A cysteine that helps hold the catalytic metal marked the site addressed here on bacterial peptide deformylase, the enzyme that removes the formyl group from newly made proteins. The binder was a nanobody, compared across a ranked series of mutants. All structures and outcomes were computed predictions, and none was measured in a laboratory.

Target sequence: MAIREIIKYGHPVLRMKAKPVEKIDDTINILVEDMIDTMIAAEGIGLAATQVAELVSVCIVNMGLIKEGTPPKAFINPEILKAEGSCVMEEGCLSIPDIREKVTRPEKIRVKYLDLGGVAHEEDCDGMLARVLQHEIDHLNGVLFIDRISPMKRKLLSKKLKKIAEESKIQVATTSAGGL

Starting nanobody: QVQLVESGGGLVQAGGSLRLSCAASGRGFKVLAMGWYRQAPGKQRELVAAIFGEFFLAYGDFVKGRFTISRGNAKNTVYLQMNSLSVEDTAVYYCAARVLKLTVPRASKAKGTTYWGQGTQVTVSS

Residues were numbered sequentially along each chain, without an antibody scheme. At the start, the binder's CDR2 lay against the target's Cys93 and Ile45 loops and its helix from Met128 to His135, while CDR3 reached from target Ile36 and Ile40 to the Glu68 loop. Each mutant carried one edit to the baseline, meaning the best design so far.

The glycine 112 to lysine mutant was built from the starting design, and it was predicted to be much the weaker binder. This CDR3 glycine had only grazed target Glu68 and Gly69. With lysine, the nanobody could not be placed reliably, so a lack of room for the long side chain was only a possible explanation.

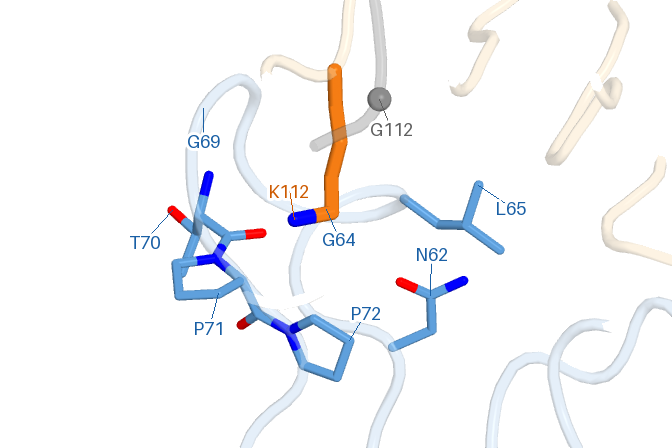
Glycine 112 to lysine, laid onto the earlier pose near target Asn62, Leu65 and Thr70, with the old residue gray, the new one orange and target residues blue. Only one of the repeated predictions is pictured each time, with dashes for its possible hydrogen bonds; the discussion ignores those that don't recur across predictions.

Changing proline 105 to glutamate left predicted affinity about as it was. The CDR3 proline had brushed target Met1, and the glutamate found no lasting partner, suggesting a peripheral position. Binder Leu100 lost contact with target Ile40, and the edit was not kept.

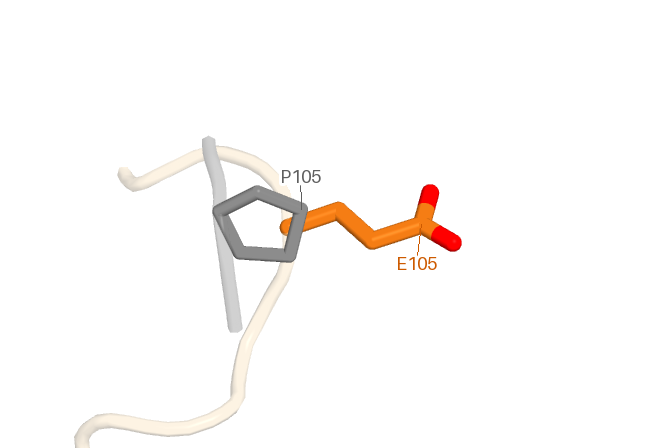
Proline 105 to glutamate, with no target residue near enough to draw.

When serine 108 to tyrosine was introduced, modelled binding declined sharply. The small CDR3 serine had rested against Ile36 on a target helix, whereas the mutant had no dependable placement. An aromatic ring may have been too bulky there, and serine stayed.

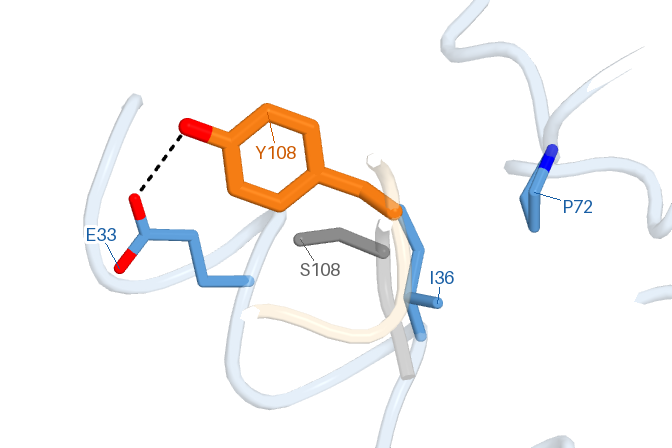
Serine 108 to tyrosine, beside target Glu33, Ile36 and Pro72.

The leucine 57 to isoleucine mutant was predicted to be the stronger binder and became the baseline. Both residues, in CDR2, made a backbone-to-backbone hydrogen bond with target Glu90 and leaned on Glu90 and Arg100. Elsewhere, target Glu43 gained contact with binder Phe55 and lost its salt bridge to binder Lys30. These contacts did not explain the gain, though a beta-branched residue may have favored the extended backbone that pairs with a strand.

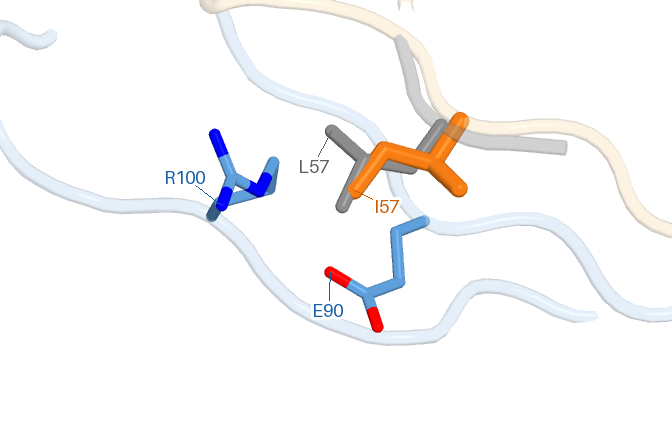
Leucine 57 to isoleucine, beside target Glu90 and Arg100.

Editing phenylalanine 55 to glutamate improved predicted affinity, and the edit was carried forward. The CDR2 ring had lain against target Glu43, Gly44, Gly92, Cys93 and Leu94. Glutamate kept several of those contacts and the backbone bond to target Gly92, and added hydrogen bonds to the backbone of target Ile45 and Gly46. Neighboring binder Glu54 also gained a backbone bond with target Glu43. Backbone amides suit a carboxylate, which probably outweighed the like charge of nearby target Glu136.

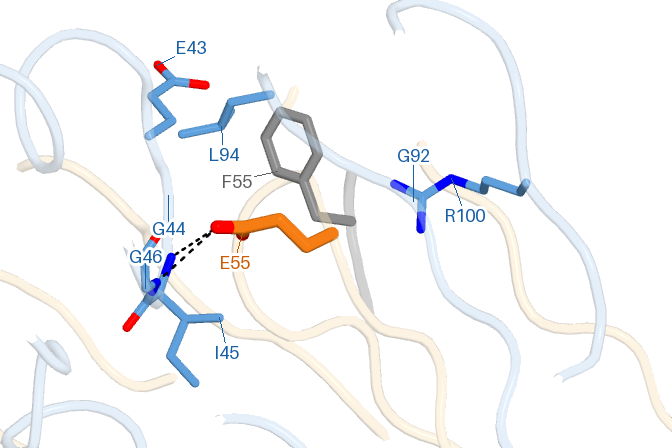
Phenylalanine 55 to glutamate, among target Gly44, Ile45, Gly46, Gly92 and Leu94.

With alanine 107 to leucine introduced, computed binding improved, and this mutant became the baseline. The CDR3 alanine had touched target Asp37, whereas leucine settled against Ile40 on the same helix. Binder Lys30 also regained contact with that isoleucine. The larger aliphatic side chain plausibly covered this nonpolar spot better.

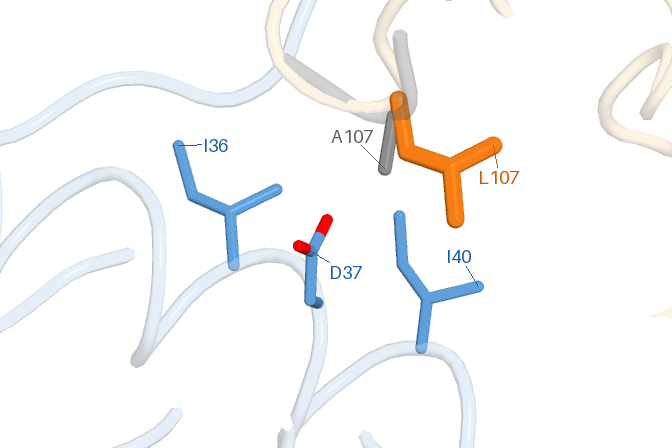
Alanine 107 to leucine, beside target Ile36, Asp37 and Ile40.

The threonine 113 to histidine mutant came out as the stronger predicted binder and was adopted. Threonine, in CDR3, had scarcely reached target Glu68, but histidine lay against it and formed a hydrogen bond. Binder Gly112 also gained a backbone bond with target Thr70. A hydrogen bond donor with longer reach appeared to fasten the two loops together.

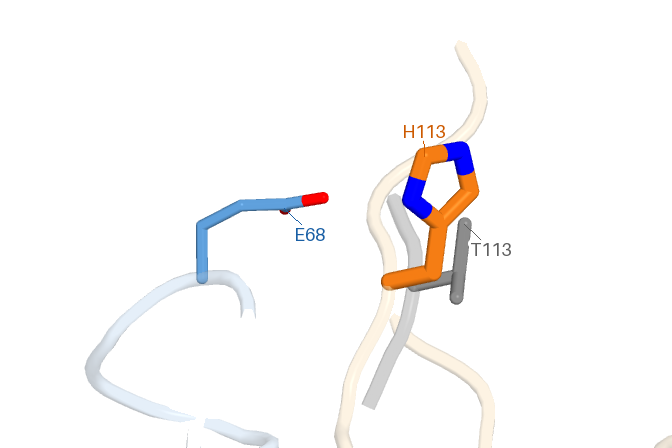
Threonine 113 to histidine, beside target Glu68.

Changing glutamate 55 to methionine weakened predicted affinity, so glutamate stayed. Methionine occupied much the same place, touched target His135 and preserved the backbone bond with target Gly92, but it lacked the hydrogen bonds to target Ile45 and Gly46. Binder Glu54 also lost contacts, including its bond to target Arg100. Together with the phenylalanine comparison, this suggested that the pocket rewarded hydrogen bond acceptors over nonpolar filling.

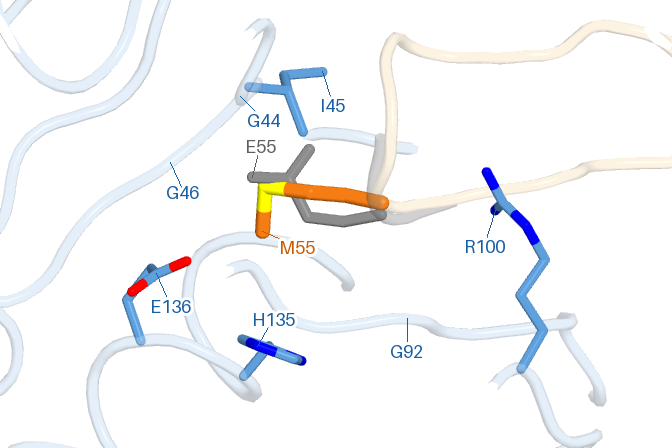
Glutamate 55 to methionine, among target Ile45, Gly46, Gly92, His135 and Glu136.

When glycine 112 to leucine was introduced, modelled binding declined, and the edit was dropped. In this baseline, the glycine made backbone hydrogen bonds with both Gly69 and Thr70 of the target. Leucine lost both and lay against target Gly64 and Leu65 instead, while binder Glu54 lost its hold on target Glu43. The new packing apparently did not repay the lost bonds.

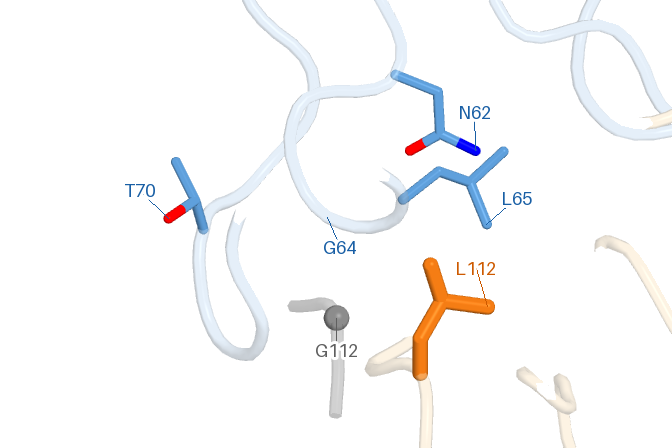
Glycine 112 to leucine, near target Asn62, Gly64, Leu65 and Thr70.

The glutamate 54 to arginine mutant was predicted to be neither clearly stronger nor weaker, and the baseline stood. The CDR2 edit replaced a like-charge pairing with target Glu43 by a salt bridge, which would ordinarily seem helpful. Both residues, however, made the same backbone hydrogen bonds to target Glu43 and Arg100 and touched target Leu94. Those shared contacts may have mattered more than charge.

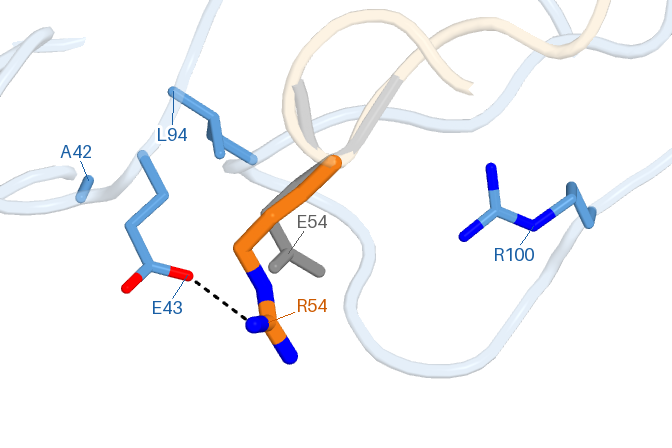
Glutamate 54 to arginine, beside target Ala42, Glu43, Leu94 and Arg100.

Editing leucine 100 to phenylalanine greatly weakened predicted affinity, and leucine was retained. The CDR3 leucine had rested on target Ile40, and the ring additionally reached target Asn62, Gly64 and Pro72. Yet hydrogen bonds disappeared between binder Ser108 and target Glu33, and between binder Gly112 and target Thr70. The extra bulk may have wedged the rest of CDR3 out of position.

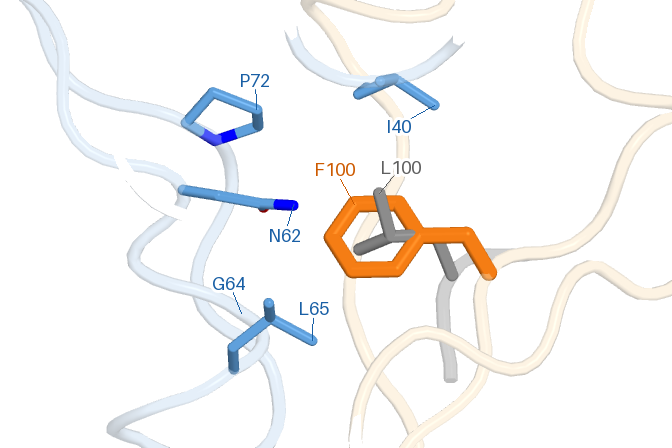
Leucine 100 to phenylalanine, among target Ile40, Asn62, Gly64, Leu65 and Pro72.

With glycine 112 to glutamate introduced, computed binding fell steeply, and the baseline was unchanged. The backbone bonds to target Gly69 and Thr70 vanished, and glutamate only skimmed target Asn62 and Gly64. Unlike leucine, it offered almost no local packing in exchange.

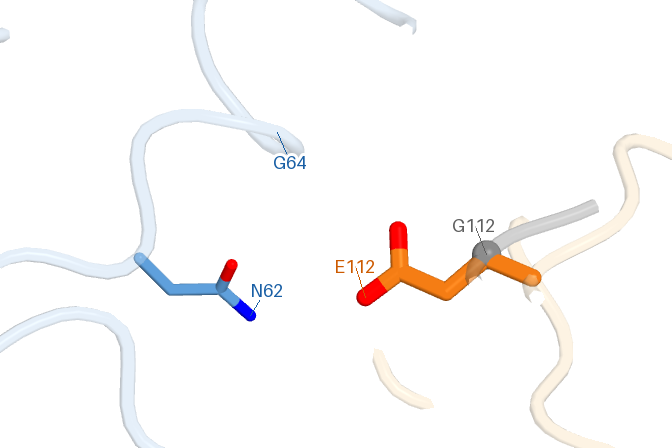
Glycine 112 to glutamate near target Asn62 and Gly64, with the old binder laid onto the new pose.

The glycine 112 to serine mutant was predicted to be a far weaker binder and was set aside. Even this small residue lost both backbone bonds and held no consistent contact with the target. The position may have required either a very close approach or a backbone conformation that only glycine adopts easily.

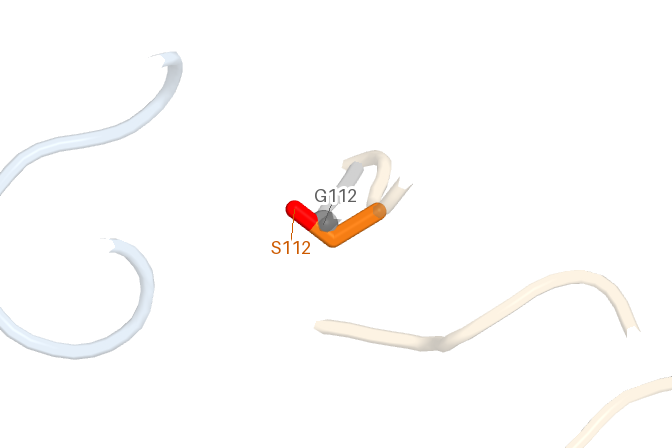
Glycine 112 to serine, with the old binder laid onto the new pose and no target residue near enough to draw.

Changing glycine 112 to aspartate greatly reduced predicted affinity, so glycine remained. Aspartate gave up the same two bonds for glancing contact with target Gly64 and Leu65. New contacts elsewhere, including a salt bridge from binder framework Arg71 to target Glu43, evidently did not compensate. Basic, acidic, nonpolar and small polar replacements had all fared worse, which pointed to the presence of a side chain as the problem.

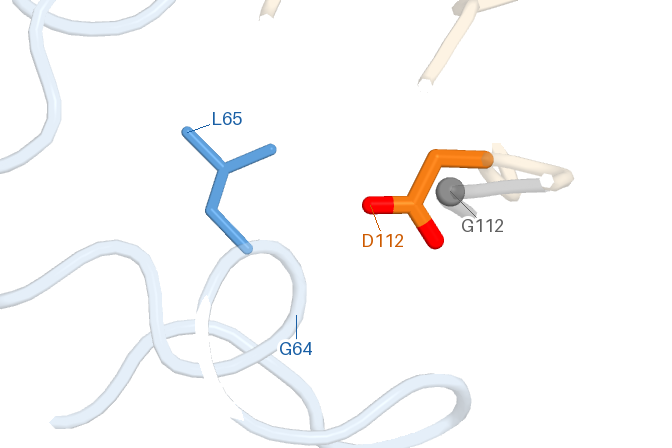
Glycine 112 to aspartate near target Gly64 and Leu65, with the old binder laid onto the new pose.

When arginine 98 to methionine was introduced, modelled binding declined sharply, and the edit was not kept. The CDR3 arginine had lain on target Leu65 and hydrogen bonded to the backbone of Leu65 and Ile66. Methionine touched target Leu65 and Glu68 but could not donate those bonds. Binder Lys111 and Gly112 also lost contacts with the target's Gly69 loop, suggesting that arginine helped anchor that stretch of CDR3.

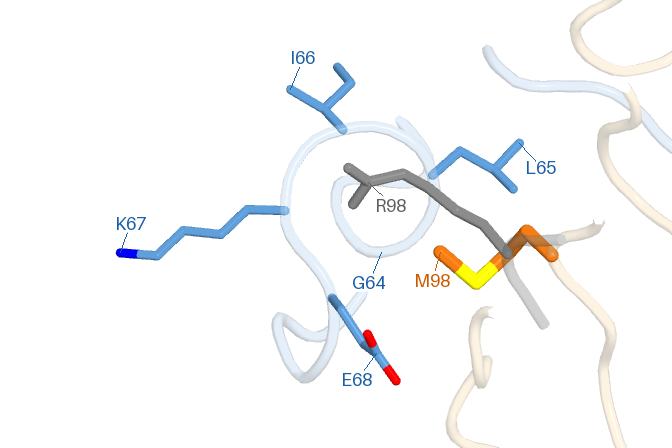
Arginine 98 to methionine, beside target residues Gly64 through Glu68.

The arginine 98 to asparagine mutant was predicted to be the weaker binder, though by less than the methionine mutant, and arginine stayed. Asparagine still touched target Leu65 but made neither bond to the target backbone, probably because it was too short. Binder Ser108 gained hydrogen bonds to target Asp37, while binder Leu100 left target Ile40. The contacts did not clearly explain the milder loss.

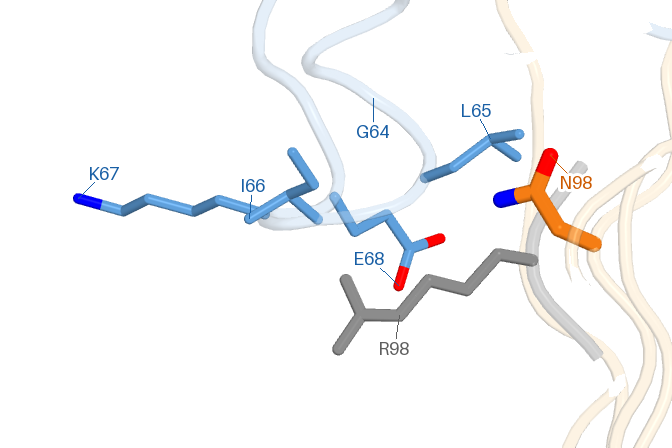
Arginine 98 to asparagine, beside target residues Gly64 through Glu68.

The best design overall carried leucine 57 to isoleucine, phenylalanine 55 to glutamate, alanine 107 to leucine and threonine 113 to histidine. It was predicted to bind far better than the start, and its interface was modelled with confidence.

Final nanobody: QVQLVESGGGLVQAGGSLRLSCAASGRGFKVLAMGWYRQAPGKQRELVAAIFGEEFIAYGDFVKGRFTISRGNAKNTVYLQMNSLSVEDTAVYYCAARVLKLTVPRLSKAKGHTYWGQGTQVTVSS

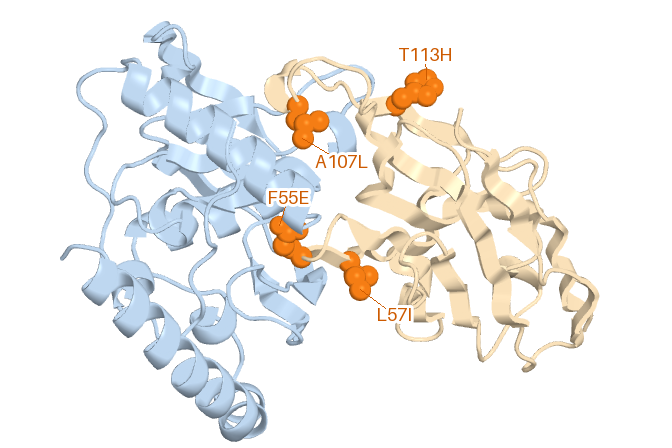
The whole final complex, with the target pale blue, the binder pale orange and the side chains that differ from the start as orange spheres.

In CDR2, the predictions favored glutamate at binder position 55, accepting hydrogen bonds from the backbone of target Ile45 and Gly46, and isoleucine at 57, paired with the target's Glu90 strand. Binder Phe52 and Phe56 covered target Ile45 and Met128, although neither was varied. In CDR3, they favored leucines at 100 and 107 over target Ile40, arginine at 98 reaching the backbone of target Leu65 and Ile66, and glycine at 112 followed by histidine along the target loop from Glu68 to Thr70.

Reversing the charge at binder position 54 or adding one at 105 made little predicted difference. The predictions argued against nonpolar residues at 55, aromatic bulk at 100 or 108, shorter replacements for Arg98, and every side chain tried at 112. Across the site, they favored added packing only where the hydrogen bonds to the target's backbone survived.